The binder covers a patch on the bacterial phosphinothricin acetyltransferase YwnH made up of one face of a helix, neighboring strands and the loops beside them. It is a 113-residue nanobody, numbered sequentially along its chain. All structures and binding effects described here are computed, and none has been tested experimentally.

Target sequence: MSSVVSIRHANRDELAAIVDIYNQSIPKRMATADVEPVSVSSRQAWFDSHHERRPLWVAVKENRVLGWCSLRDFYGRPAYDITAEVAVYIDRDWHGFGVAQYLLRHAINKAPSLGIQTLVAFVFAHNLPSIGLFQKNQFQVWGELPQLARLDKRYVDLTILGLPLNEHRANI

Starting nanobody: DVQLVESGGGLVQPGGSLRLSCAASESISKFKLMAWYRQGPGEQRELVAVIFSSGSTAYADSVKGRFTISRDNAKNMVYLLMSNLRPEDTAVYYCNRDGGAPWGQGTQVTVSS

In silico complex, binder last:
């Protein structure tokens, strides 16, 4: 029956699961700049900022959220509206089962129809699992921003990974 | 089209050391990241170490503290110094710049008594 993983837009009643998955990543100091768990209530505005051209998808199996993928504005100025930031988070029990790959490929495939010509990801330089995931999907390292964050007592570099979604863009 | 040629693999006992080399056909100074991957028997290829153009490095948890990635831009070489090797480190090791094709033939590392 529906024992397969499927991807769909997130419903608001799934925000608690989305926040729980996000909070799972905080103790490792690998994926997020948040250093303490966030509340569901603090994420209502973030949830509401998603829309048809900046979706929030969930990967689900038997009504269980396994992971999520968010597309959001890069920088927020009109000239950048052809570029979106992608973030992917997976429930720890489902790491290694290809869920992140499935979500990221879904985002890559859908993004052109949303008016997006470039995807960018912001990944701490020491987060090899995320770097590996993005590189497997043809993202390239476009930049390294040195010591941009402080996690506990260490300064960490931020890597910018980029994927153009069409080749050979010509000026209009 | 950069060609990358891996060498330095071999048979080694547990606890031993090896130094892998990767020779590039083009200047590596222009690449923002160089990496070592490995693929064990029946496994997917996994990223084990990266070195950025800044000189910053990062490692997979399974090899942290035992492996050291380095590069020599003048010689167009990337190295992986592997120490305290374990049987689970047995794999074909590849160097790469972006995680995509083309891949070299790799160099076999076998850790067994």

At the outset, the nanobody's CDR1 residues Lys32 and Leu33 rest on target Val141. Framework Leu47 and CDR2 Val50 cover target Leu128, while CDR2 Phe52 lies against target Ala125 and Glu144. Substitutions are always in the binder, and each round is compared with the best design so far, the incumbent.

The first round substitutes Val50 to Ile, Asp98 to Asn and Gly100 to Gln, and predicted affinity increases greatly. The larger Ile50 reaches target Ile131 as well as Leu128. In CDR3, Asp98 only grazes the target, whereas Asn98 hydrogen-bonds through its backbone to target Gln135. Gly100 has no steady contact, but Gln100 packs against target Gln138 and hydrogen-bonds to the backbone of Gln138 and Phe139. These gains plausibly outweigh lost contacts with target Gly143 and His126, though credit cannot be divided. All three substitutions carry forward.

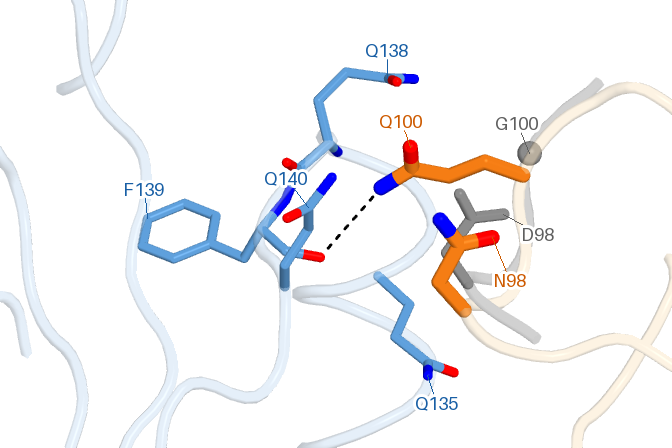
Gly100 to Gln and Asp98 to Asn near target Gln135, Gln138, Phe139 and Gln140, with old side chains gray, new ones orange and target residues blue. Each close-up shows one of several predicted models, with close polar atoms joined by dashes; the text goes by what most predictions agree on, which may be fewer bonds.

Leu33 to Ile with Tyr59 to Val yields a better predicted binder. Either isomer at 33 packs on target Val141, and either residue at CDR2 position 59 only brushes target Leu128. Binder Ile50 loses target Ile131 and binder Phe52 loses target Thr159, so the contacts do not explain the gain. This variant becomes the incumbent.

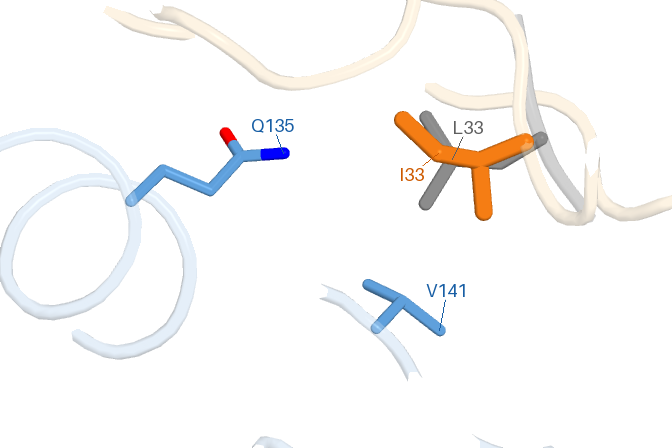
Leu33 to Ile beside target Gln135 and Val141.

Round three pairs Ile33 to Leu with Ile50 to Tyr, and predicted affinity decreases sharply. Leu33 keeps its contact with target Val141. Tyr50 extends beyond target Leu128 to Ile131 and Ala125, hydrogen-bonding to the latter's backbone. However, binder Phe52 shifts from Ala125 to Val141, binder Lys32 loses Val141, and binder Gln100 loses its bond to target Phe139. The bulky ring may displace its neighbors, and the incumbent stays.

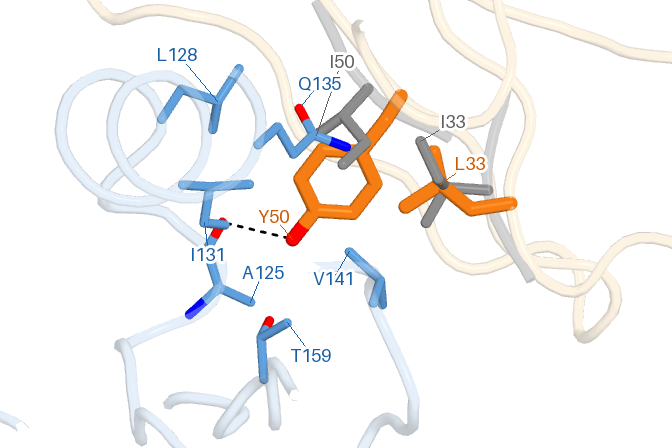
Ile50 to Tyr and Ile33 to Leu among target Ala125, Leu128, Ile131 and Val141.

With Asn98 to Asp and Gln100 to Lys, the design is a much poorer predicted binder. Position 98 makes only glancing contact in either form. Lys100 still packs on target Gln138, but lacks the hydrogen bonds that Gln100 now makes to the backbone of target Gln135, Gln138 and Phe139. An amide can both donate and accept hydrogen bonds, which probably suits this exposed backbone, although the new charge at 98 may also matter. Neither substitution is kept.

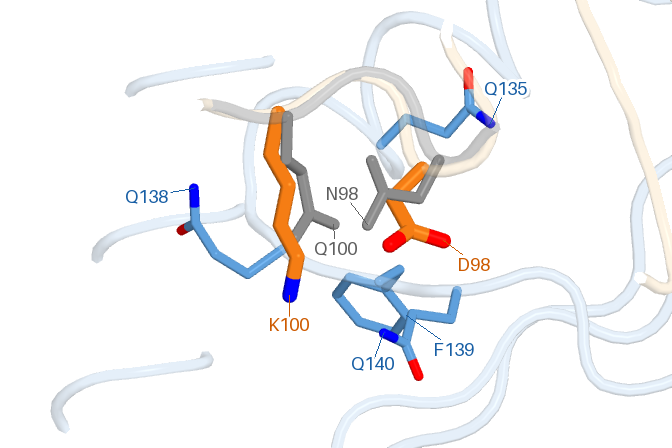
Gln100 to Lys and Asn98 to Asp near target Gln135, Gln138 and Phe139.

The next variant, carrying Ser56 to Asn, Val59 to Met and Gln100 to Leu, is inferior by the score. CDR2 Asn56 gains a hydrogen bond to target Glu144, which Ser56 merely skirts, and Met59 is as peripheral as Val59. Leu100 packs against target Lys136 and Gln138, but its side chain cannot hydrogen-bond. As with lysine, packing seems not to replace the glutamine's bonds, and the variant is dropped.

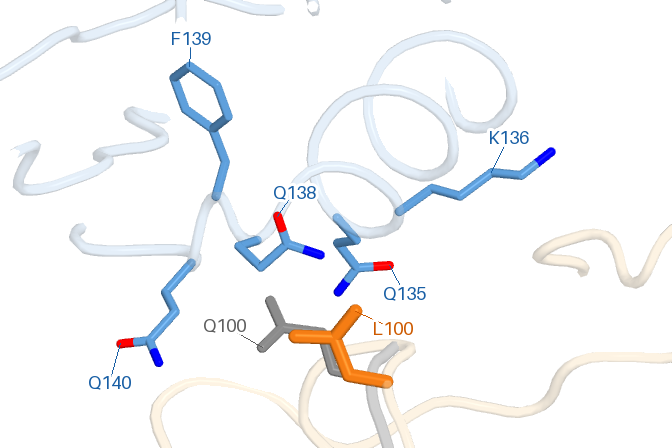
Gln100 to Leu beside target Lys136, Gln138 and Phe139.

Round six introduces Phe52 to Tyr and Arg97 to Tyr, and predicted affinity increases. Tyr52 retains the ring's packing on target Ala125 and Glu144 and adds hydrogen bonds to the Ala125 backbone and to target Thr159, a good use of one extra hydroxyl. Binder Ala58 also regains target His126. Neither residue at CDR3 position 97 contacts the target steadily, so Tyr52 is the likelier cause, though an indirect effect of Tyr97 remains possible. Both enter the incumbent.

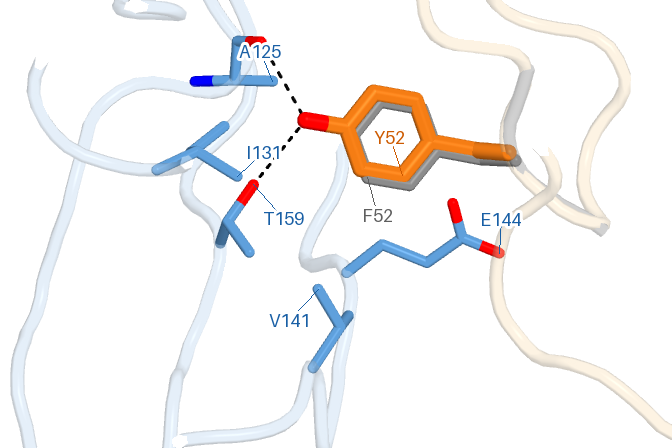
Phe52 to Tyr among target Ala125, Glu144 and Thr159.

Combining Ile50 to Asn with Ser56 to Lys produces a far poorer predicted binder. Lys56 forms a salt bridge with target Asp157, which Ser56 hardly reaches, but polar Asn50 gives up the packing on target Leu128. Binder Tyr52 loses its bond to target Ala125, and framework contacts with target Gly132 and Lys136 lapse, although binder Gln100 gains a bond to the Lys136 backbone. The salt bridge apparently cannot offset these losses, and the incumbent holds.

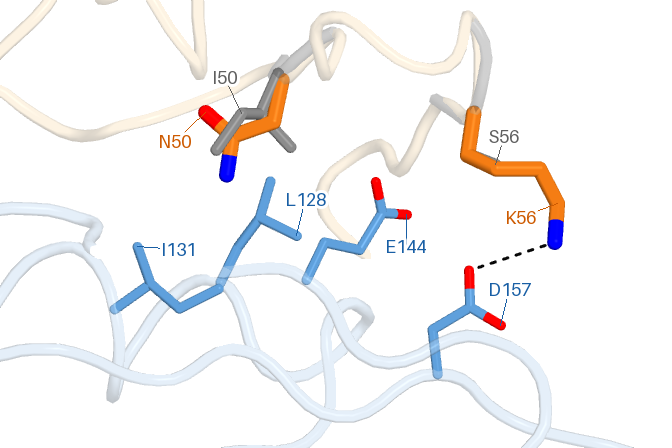
Ile50 to Asn and Ser56 to Lys near target Leu128, Ile131, Glu144 and Asp157.

After Tyr52 to Ser and Ser53 to Gly, the design is greatly inferior by the score. The model no longer places the binder reliably, so new contacts cannot be read. Ser53 has no steady contact to lose, whereas serine at 52 is probably too short to bridge target Ala125, Glu144 and Thr159. Glycine may also loosen CDR2. The pair is discarded.

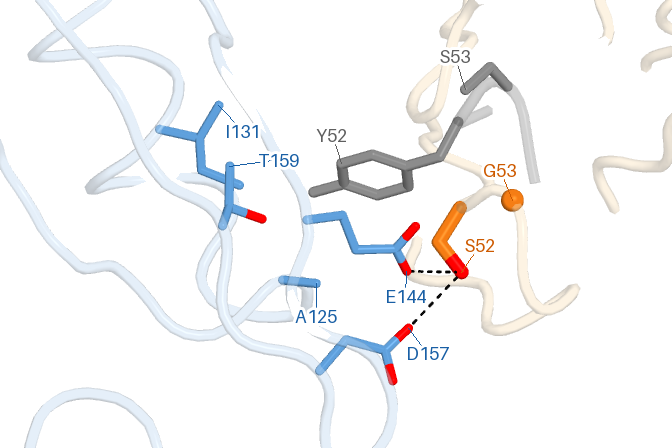
Tyr52 to Ser and Ser53 to Gly near target Ala125, Glu144 and Thr159.

Round nine brings Ser54 to Phe, Asn98 to Leu and Gly99 to Asp, and predicted affinity falls steeply. In CDR2, Phe54 trades serine's hydrogen bond to target Glu144 for packing, an unfavorable way to cover a carboxylate. Leu98 gains packing on target Ile131 and Gln135, while Asp99, like the glycine, scarcely meets Gln135. The backbone of binder Ser53 picks up a bond to Glu144, but binder Lys32 loses target Val141 and Trp142, and binder Tyr52 loses its bond to target Thr159. This loosened hold on the strands may explain the decline, and nothing is retained.

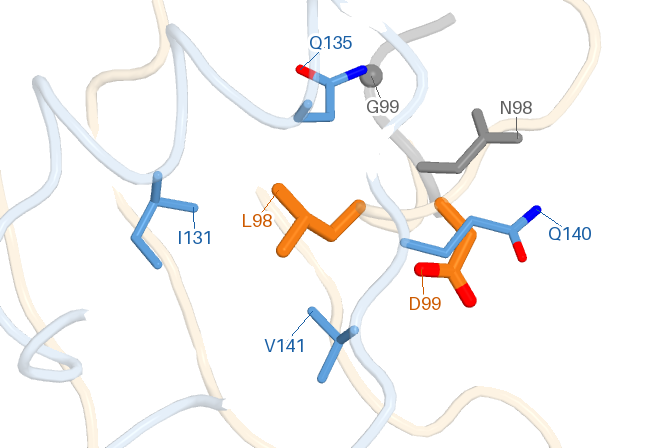
Asn98 to Leu and Gly99 to Asp near target Ile131, Gln135 and Val141.

Ile33 to Tyr together with Gln100 to Gly makes a much poorer predicted binder. Its binding position is uncertain. Glycine removes the side chain that bonds to the target backbone, and tyrosine may be too large where isoleucine meets target Val141. Either could be responsible, and the incumbent is unchanged.

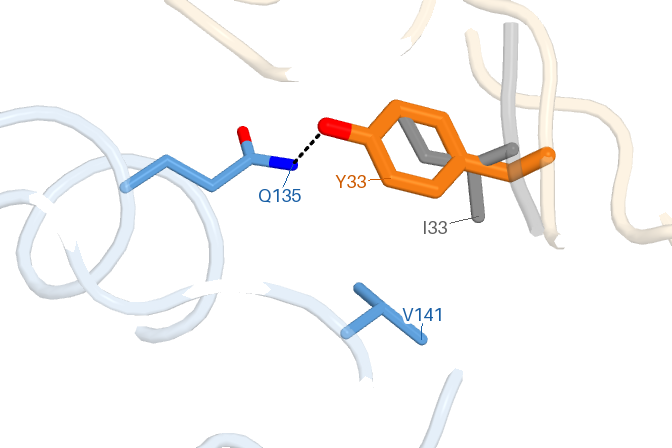
Ile33 to Tyr beside target Gln135 and Val141.

For Tyr52 to Trp, Ser56 to Ala and Gly99 to Phe, predicted affinity decreases heavily. No dependable arrangement of the complex emerges. Tryptophan is aromatic but bulkier, and lacks the hydroxyl suited to target Ala125 and Thr159. Ser56 and Gly99 have little contact to lose, though a ring at 99 could crowd the target helix. The variant is set aside.

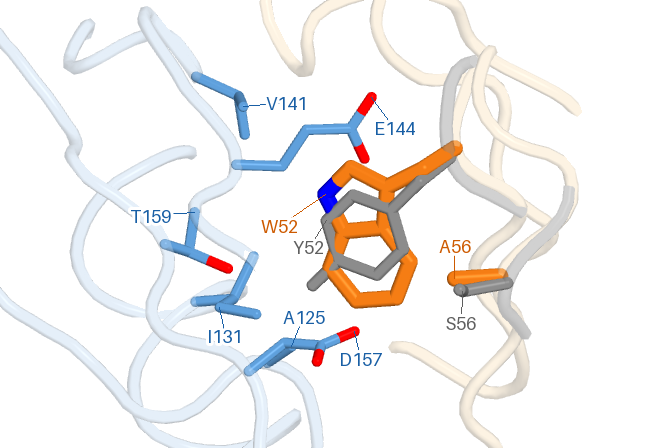
Tyr52 to Trp and Ser56 to Ala, laid onto the earlier design's pose, near target Ala125, Glu144, Asp157 and Thr159.

Round twelve, with Tyr52 to Ile, Ser54 to Gly and Gly99 to His, is far inferior by the score. The docking is again unresolved. The variant lacks both hydroxyls that bond to target Ala125, Thr159 and Glu144, and adds bulk near target Gln135, so several causes are plausible. It is not adopted.

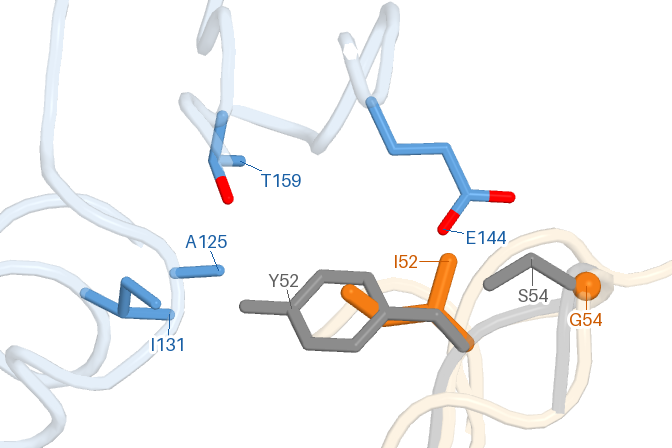
Tyr52 to Ile and Ser54 to Gly, laid onto the earlier design's pose, near target Ala125, Glu144 and Thr159.

Substituting Lys32 to Leu and Ala58 to Tyr lowers predicted affinity substantially. The model settles on no clear placement. Leucine may not reproduce the long lysine's packing along target Val141 and Trp142, and tyrosine may not fit where the small CDR2 alanine meets target His126. The incumbent remains.

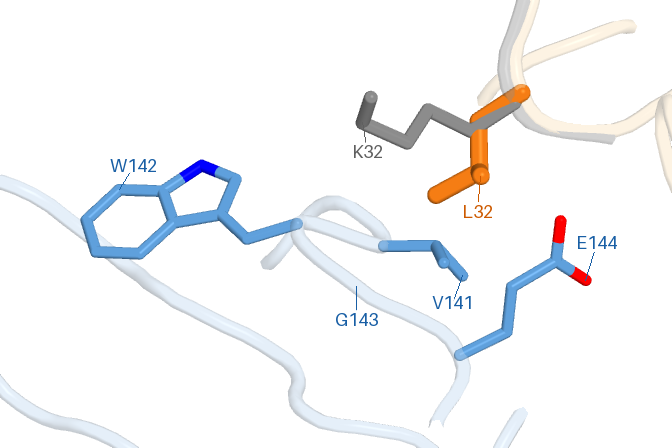
Lys32 to Leu, laid onto the earlier design's pose, beside target Val141, Trp142, Gly143 and Glu144.

Val59 to Tyr with Gly99 to Leu gives a markedly poorer predicted binder. Both original residues are marginal contacts, near target Leu128 and Gln135 respectively, yet the complex becomes ill defined. Because earlier designs dock with Tyr59, suspicion falls on Leu99: CDR3 may need glycine's small size or backbone freedom. Both substitutions are rejected.

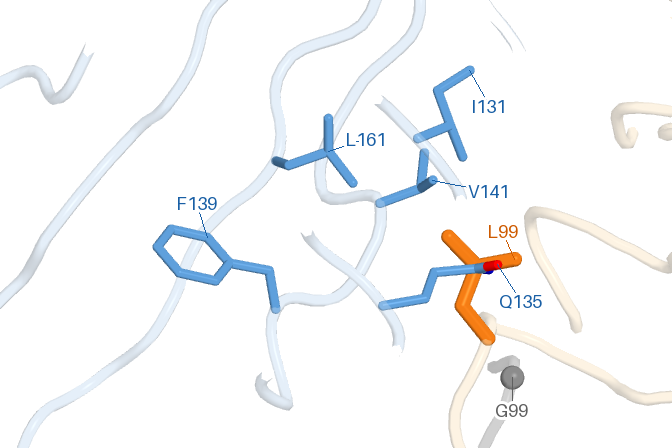
Gly99 to Leu, laid onto the earlier design's pose, near target Ile131, Gln135, Phe139 and Val141.

Round fifteen applies Tyr52 to Asn, Ser53 to Phe and Asn98 to Ala, and predicted affinity drops greatly. The binder's position cannot be assigned with confidence. Asparagine can hydrogen-bond but lacks the ring's reach and packing on target Ala125 and Glu144. Positions 53 and 98 contribute little direct contact, though changing them could reshape their loops. The incumbent stands.

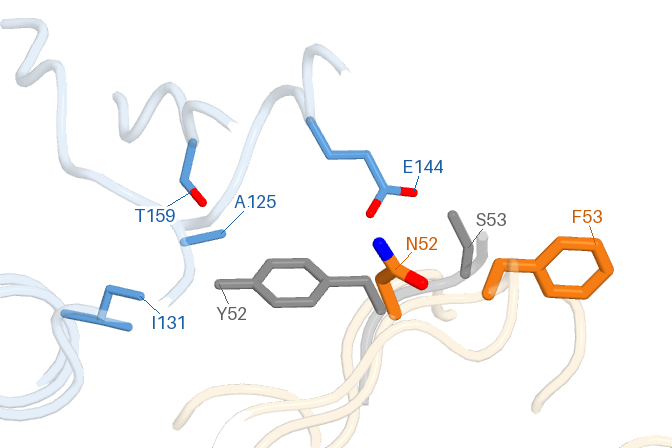
Tyr52 to Asn and Ser53 to Phe, laid onto the earlier design's pose, near target Ala125, Glu144 and Thr159.

The best design overall comes from round six and carries Ile33, Ile50, Tyr52, Val59, Tyr97, Asn98 and Gln100. It is a far better predicted binder than the starting nanobody, with a confidently modeled interface.

Final nanobody: DVQLVESGGGLVQPGGSLRLSCAASESISKFKIMAWYRQGPGEQRELVAIIYSSGSTAVADSVKGRFTISRDNAKNMVYLLMSNLRPEDTAVYYCNYNGQAPWGQGTQVTVSS

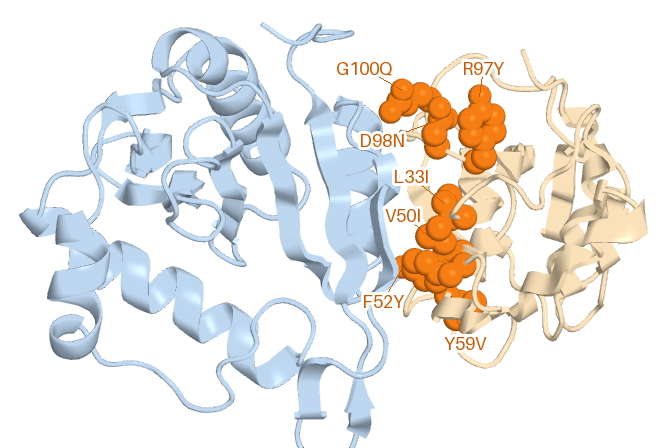
The whole final complex, with the target pale blue, the binder pale orange and side chains that differ from the start as orange spheres.

On this target, the predictions favor medium-sized aliphatic residues at binder positions 47 and 50 over target Leu128, and at 33 against target Val141, with Lys32 packing alongside. They favor tyrosine at 52, combining ring packing with bonds to target Ala125 and Thr159, and glutamine at 100, bonding to the target backbone at Gln135 and Phe139. Binder Ser54 supplies a hydroxyl for target Glu144, and framework Tyr37, Gln44 and Arg45 hydrogen-bond to target Gln135 and Lys136. Although no substitution is tested alone, the predictions argue against replacing Tyr52 or Gln100, placing aromatic bulk at 33, 50 or 58, making 50 small and polar, or adding a side chain at Gly99. A new salt bridge or extra packing is not favored when it comes with the loss of these central contacts.